The binder covered a patch of a gammaproteobacterial universal stress protein where the edge of a β-sheet lies beside a helix, a surface of hydrophobic side chains flanked by charged ones. The binder was a nanobody, numbered here sequentially along its chain, as is the target. All structures and binding effects below were computed, and none was measured in a laboratory.

Target sequence: MYKKILVAIDLTEEAPQVLEKAARLREAHESTLVLTHVVEPVGYAYGGDIPMDLTELQDQLGKAAKDQLAAYGNQYNVAADQQIVTVGRPESEIHRLAKELDIDLIVVGSHGRSGFQLLLGSTANGVLHGAVCDVLAARIT

Starting nanobody: DVQLQESGGGLVQAGGSLRLSCAASGSISSFLATGWWRQAPGKEREFVARIMRDGSTKLADSVKGRFTISIDSAENTLALQMNRLKPEDTAVYYCFAVSGETYWGQGTQVTVSS

Structure prediction before any mutation:
């Protein structure tokens, strides 16, 4: 059924709960997994008030995210070119990647780290709204 | 690390043709996918076309039969042949490449006059 699965994770210690479900789907359907993490632009985090060049900080956040995603990619046997870090709004980037890579299932977590409510709730709703393929909201306990 | 640069945009009359090119600093055939998005003023960006590393292509319904996407491995470029252009094709066209992250060009303007 599903041939190519996009797994969007937040690089927290709860990410394995999502990845384990995605790995079981990969086994059941003989699918290809693509892992992604969306980094928030630093201008959004500071409200655009900081009068300095944030390019270096943004690059450092991207590099750190790539390293963390690679650790999960290695653990779950996902090749480096199937591990994608991008910058933007999570739902927009996930939908864009789904179109670009011909994804037929998007997997997201339905509950993030304790206290990380806004991003996780808004991401799941944003991904379902305007979805270009099936979406699985993996429950995190 | 990867730099993408579009070229070939310009002004053309309806019914005309343009060929866009995207040069990459890395090997263009090694990306998972490469392709084009476009954005008209005041509108959301719109998917146009992509080509996968295995050679498979996908085009948006609005451009099927008129646009063709290809890779020239010898020139290390991605190309978009745009035929029978319409005023609604007027937009900035952005080349993209996916491998570890998404890379974007700076865009090239295509203007189709009626």
């Amino acid at each position: 059924m599903y041939k190519k699965i996009l797994v969007a994770i937040d690089l927290t210690e709860e990410a394995p709960q999502v990845l384990e479900k995605a790995a079981r789907l990969r086994e059941a359907h003989e699918s290809t997994l693509v892992l992604t993490h969306v980094v928030e632009p630093v201008g959004y985090a500071y409200g655009g008030d900081i009068p300095m060049d944030l390019t270096e900080l943004q690059d450092q956040l991207g590099k750190a995210a790539k390293d963390q995603l690679a650790a999960y990619g290695n653990q779950y046997n996902v090749a480096a070119d199937q591990q994608i870090v991008t910058v933007g709004r999570p739902e927009s980037e996930i939908h864009r990647l789904a179109k670009e890579l011909d994804i037929d299932l998007i997997v997201v977590g339905s509950h993030g780290r304790s206290g990380f409510q806004l991003l996780l709730g808004s991401t799941a709703n944003g991904v379902l709204h305007g979805a270009v393929c099936d979406v699985l909201a993996a429950r995190i306990t | 690390d990867v730099q993408l640069q579009e070229s070939g945009g310009g002004l053309v009359q309806a019914g005309g043709s343009l060929r866009l090119s995207c040069a990459a600093s890395g090997s263009i055939s090694s990306f998972l996918a490469t392709g084009w998005w476009r954005q008209a003023p005041g509108k959301e960006r719109e998917f146009v076309a992509r080509i996968m590393r295995d050679g498979s292509t996908k085009l948006a319904d609005s451009v099927k039969g008129r646009f063709t996407i290809s890779i020239d491995s010898a020139e290390n470029t991605l190309a978009l042949q745009m035929n029978r252009l319409k005023p609604e094709d007027t937009a900035v066209y952005y080349c993209f490449a996916v491998s570890g992250e998404t890379y974007w060009g700076q865009g090239t303007q295509v203007t189709v006059s009626s």

Each mutant was made from, and compared with, the best design up to that point, called the working design.

## Position 52: proline

The CDR2 mutation p.Met52Pro was predicted to strengthen binding greatly. Methionine had rested against target Leu101, whereas proline lay against target Asp102. Binder Arg50 moved its hydrogen bond from the backbone of target Glu100 to that of Lys99, binder Phe47 met Lys99, and the backbone of binder Asp54 bonded to target Lys4. Binder Glu101 stopped packing against target Lys66. The rigid ring may have favored a better-seated loop. This became the working design.

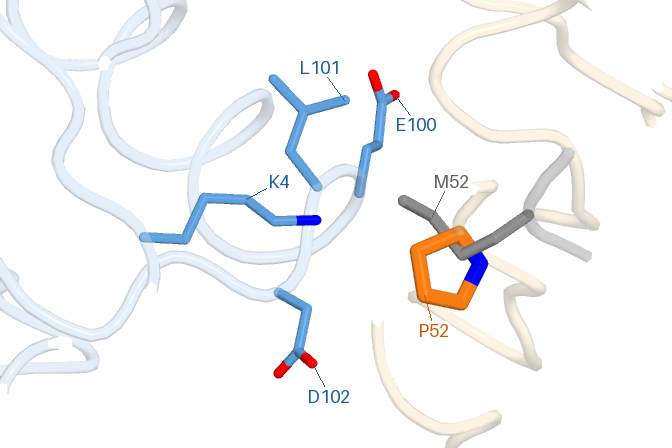
p.Met52Pro near target Lys4, Glu100, Leu101 and Asp102, with the old side chain gray, the new one orange and target residues blue. Dashes in these pictures mark polar contacts in a single prediction; the text counts only contacts that most of the models share.

## Position 100: alanine

Following p.Gly100Ala in CDR3, the nanobody was expected to bind less tightly. Alanine kept glycine's backbone hydrogen bond to target Val85, binder Leu32 reached target Asp81 and Ile84, and binder Glu101 settled against target Lys66 again. These gains did not explain the decline, and glycine stayed.

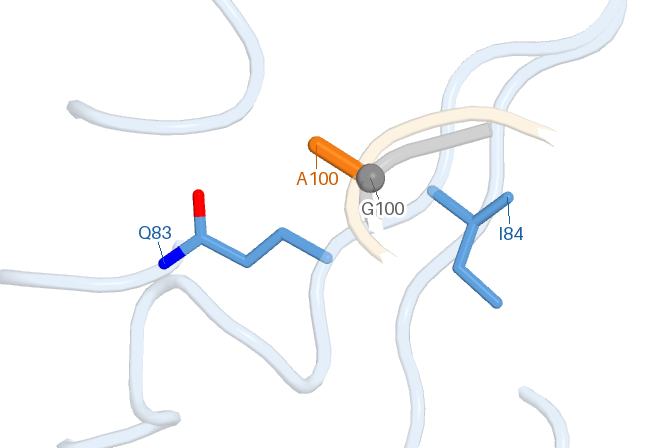
p.Gly100Ala beside target Gln83 and Ile84.

## Position 100: aspartate

With p.Gly100Asp, predicted affinity improved over the working design. Aspartate preserved the bond to target Val85 and lay against target Lys66, forming a salt bridge. Binder Val98 also reached target Leu97. Binder Leu32 gained the same contacts as in the alanine mutant, so the charge pairing was the likelier source of the benefit. The mutation was carried forward.

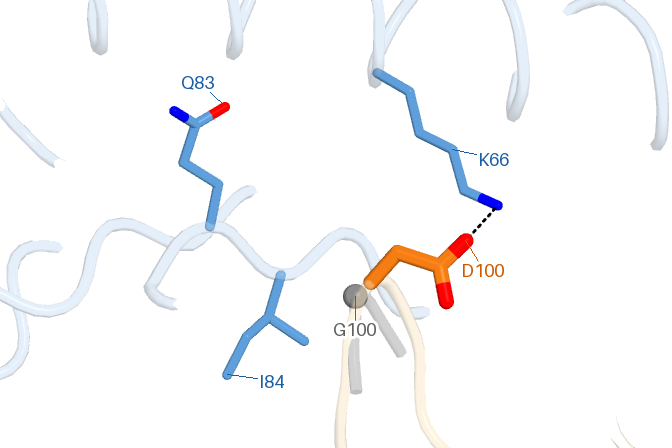
p.Gly100Asp with target Lys66, Gln83 and Ile84.

## Position 55: proline

In CDR2, p.Gly55Pro sharply weakened modelled binding. Glycine had only grazed target Asp102, and proline made no lasting contact. Binder Pro52 and Ser56 lost their hold on target Asp102, and binder Asp54 lost target Lys4, despite new contacts from binder Arg50 and Val98 to target Glu100. The turn probably needed a backbone shape that proline cannot adopt, and glycine was retained.

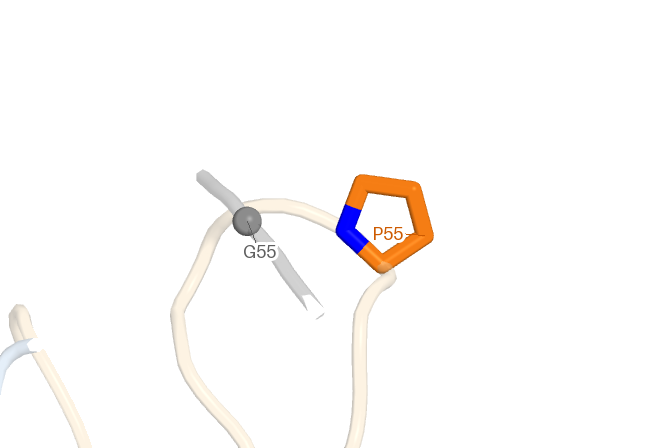
p.Gly55Pro, with the previous binder superimposed on the new pose and no target residue near enough to draw.

## Position 33: phenylalanine

After p.Ala33Phe in CDR1, the binder was expected to hold the target far less tightly. Alanine had nestled against target Leu101, while the mutant could not be placed reliably on the target. There was probably no room for an aromatic ring, and the mutation was dropped.

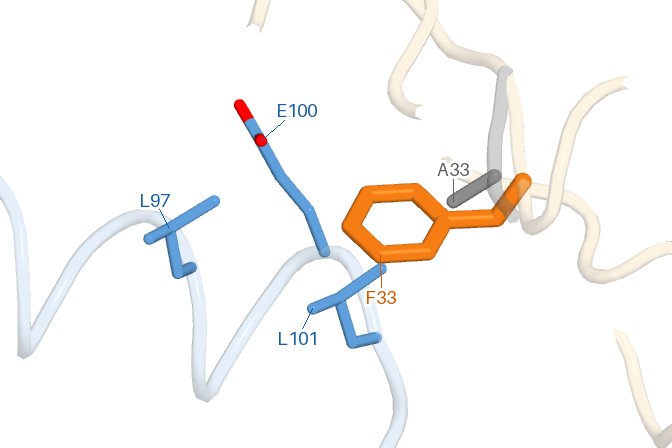
p.Ala33Phe overlaid on the earlier design's pose, near target Leu97, Glu100 and Leu101.

## Position 32: lysine

For p.Leu32Lys in CDR1, computed affinity fell far below the working design. Leucine had lain against target Asp81, Gln82, Ile84 and Leu101, and lysine yielded no dependable binding arrangement. Even with Asp81 nearby, a charged group likely suited the hydrophobic Ile84 and Leu101 poorly. Leucine remained.

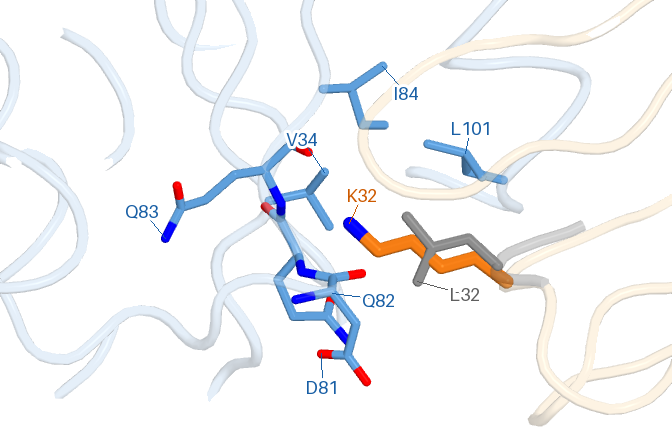
p.Leu32Lys overlaid on the earlier design's pose, among target Asp81, Gln82, Ile84 and Leu101.

## Position 99: aspartate

The CDR3 mutation p.Ser99Asp was predicted to weaken binding severely. Serine had just brushed target Gln83 and Ile84, and with aspartate the docking became uncertain. A carboxylate may have been costly beside Ile84 and the acidic target Asp81, or next to the binder's own Asp100 and Glu101. It was not adopted.

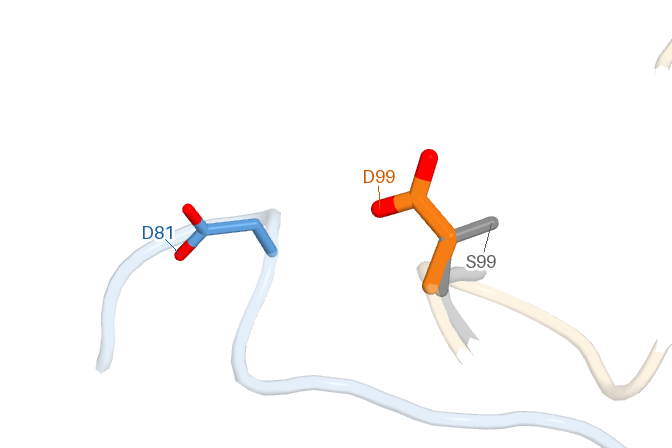
p.Ser99Asp with target Asp81.

## Position 56: aspartate

Following p.Ser56Asp in CDR2, the nanobody was expected to bind more tightly. Its backbone bonded to target Asp102 just as serine's had, and the new side chain brought a negative charge close to that same acid. This would ordinarily be unfavorable, so the contacts left the gain unexplained. The mutant became the working design.

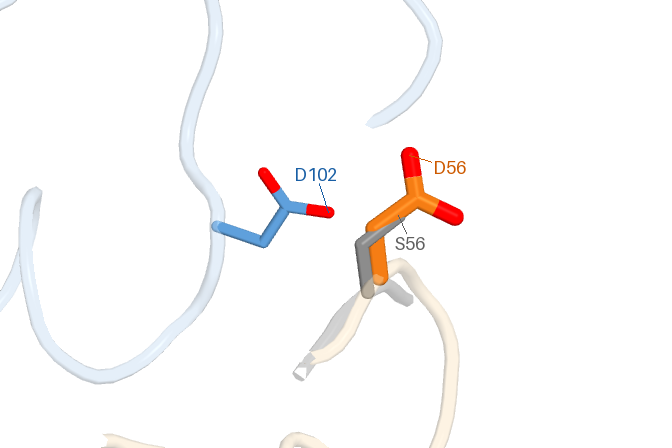
p.Ser56Asp beside target Asp102.

## Position 34: valine

With p.Thr34Val in CDR1, predicted affinity stayed about level with the working design. Neither residue touched the target consistently, and exchanging a hydroxyl for a methyl group preserved the branched shape. Threonine was kept.

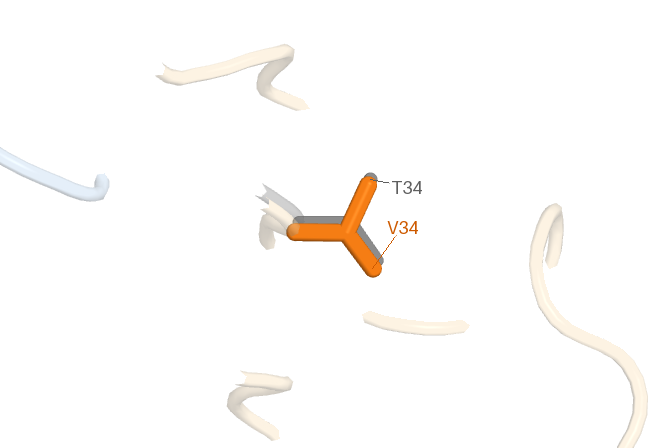
p.Thr34Val, with no target residue close enough to show.

## Position 102: asparagine

In CDR3, p.Thr102Asn greatly weakened computed binding. Threonine had both leaned on target Arg96 and hydrogen-bonded to it, whereas the mutant found no convincing placement. Asparagine is also polar, but its longer, planar side chain presumably could not reproduce that fit. Threonine stayed.

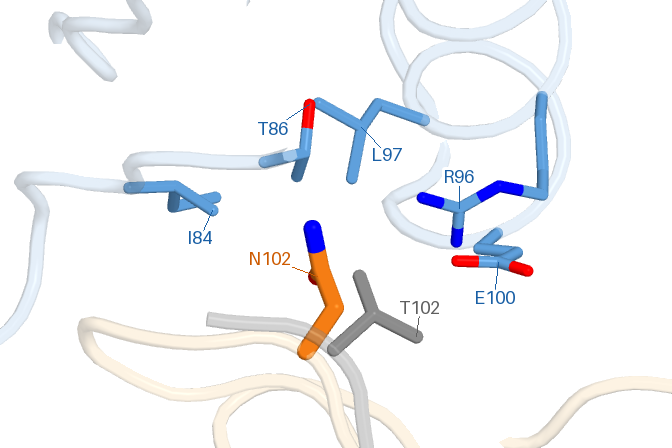
p.Thr102Asn overlaid on the earlier design's pose, near target Arg96, Leu97 and Glu100.

## Position 54: serine

After p.Asp54Ser in CDR2, much looser binding was predicted. Serine kept the backbone bond to target Lys4 and even added a side-chain hydrogen bond to it, so the contacts alone did not account for the drop. Aspartate's charge may have attracted the lysine without a direct salt bridge, or supported the turn. The mutation was discarded.

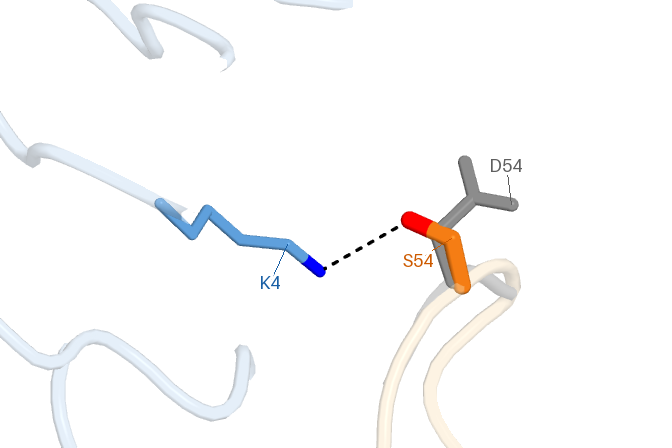
p.Asp54Ser beside target Lys4.

## Position 54: tryptophan

For p.Asp54Trp, modelled affinity dropped steeply from the working design. Where aspartate had held target Lys4 through its backbone, tryptophan gave no trustworthy complex. Bulk may have contributed, but small serine had also fared badly, which pointed to the missing carboxylate as a shared cause. Aspartate remained.

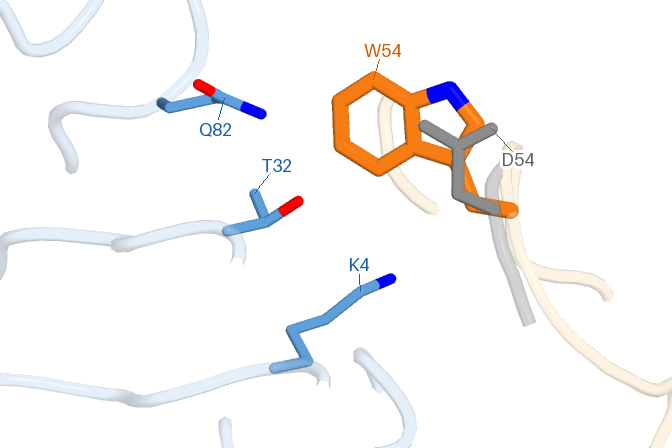
p.Asp54Trp with target Lys4, Thr32 and Gln82.

## Position 53: asparagine

The CDR2 mutation p.Arg53Asn was predicted to weaken binding. Arginine's salt bridge to target Asp81 gave way to a glancing contact with target Lys4, and binder Leu32 came away from target Asp81 and Gln82. The long, positive side chain apparently helped secure this edge of the interface, and it was retained.

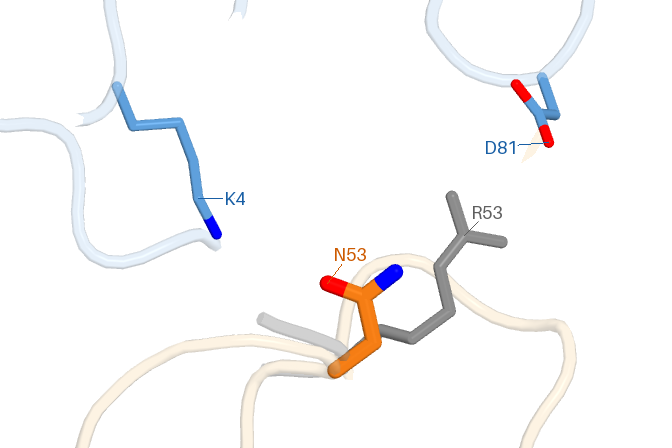
p.Arg53Asn with target Lys4 and Asp81.

## Position 32: tyrosine

Following p.Leu32Tyr, the nanobody was expected to bind far less tightly. Leucine's fit against target Asp81, Gln82, Ile84 and Leu101 was replaced by no well-defined arrangement. Together with the lysine mutant, this suggested a site for a compact hydrophobic residue, unsuited to longer ones with polar tips. Leucine stayed.

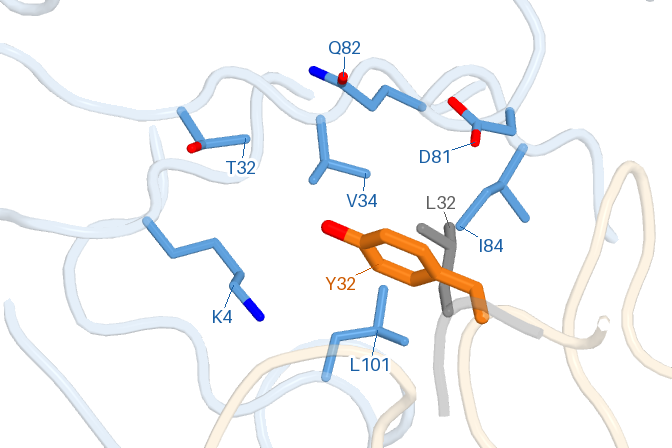
p.Leu32Tyr overlaid on the earlier design's pose, among target Asp81, Gln82, Ile84 and Leu101.

## Position 96: leucine

With p.Phe96Leu at the base of CDR3, predicted affinity diminished relative to the working design. Leucine still touched target Glu100 and also reached target Arg96. Binder Ala33 shifted from target Leu101 to Glu100, while binder Pro52 picked up target Leu101 and binder Glu101 packed against target Lys66. The broader ring may have seated the helix better, though the contacts did not settle this. Phenylalanine was kept.

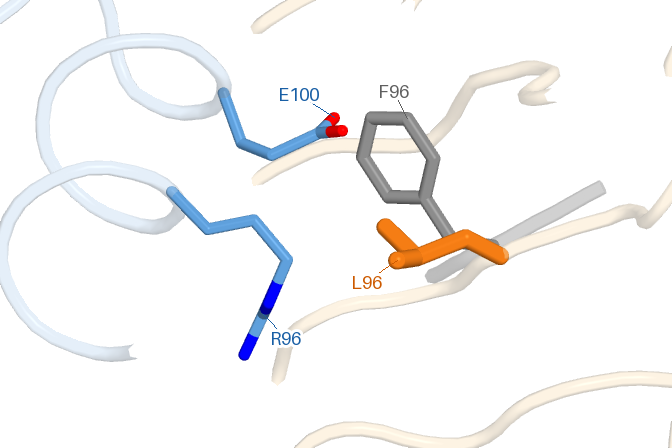
p.Phe96Leu beside target Arg96 and Glu100.

## What the predictions favored

The best design carried p.Met52Pro, p.Ser56Asp and p.Gly100Asp. It had a confidently modelled interface and was predicted to bind far better than the starting nanobody.

Final nanobody: DVQLQESGGGLVQAGGSLRLSCAASGSISSFLATGWWRQAPGKEREFVARIPRDGDTKLADSVKGRFTISIDSAENTLALQMNRLKPEDTAVYYCFAVSDETYWGQGTQVTVSS

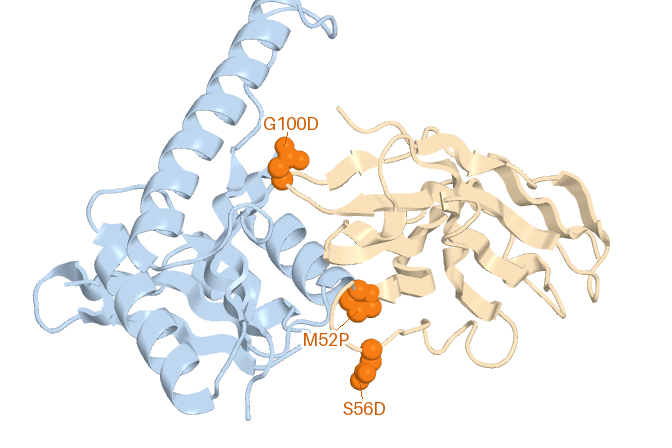
The whole final complex, with the target pale blue, the binder pale orange and side chains that differ from the start as orange spheres.

The predictions favored compact hydrophobic residues over target Ile84, Leu97 and Leu101, supplied by binder Leu32, Ala33 and Val98. Along the target helix, binder Thr102 met Arg96 and binder Phe96 met Glu100. Framework Trp37, Phe47 and Trp104 also lined that helix, but were never varied.

Around this core, the models favored complementary charges: binder Asp100 and Glu101 at target Lys66, binder Arg53 at target Asp81, and binder Arg50 at target Asp102. Backbone bonds tied CDR3 to target Val85 and CDR2 to target Lys4 and Asp102, and CDR2 did best with Pro52, Asp54, Gly55 and Asp56.

On the binder, the changes to avoid were bulky rings at 32, 33 or 54, lysine at 32, aspartate at 99, proline at 55, alanine at 100, and giving up Arg53, Asp54, Phe96 or Thr102 for the substitutes tried, even where the substitute added a contact.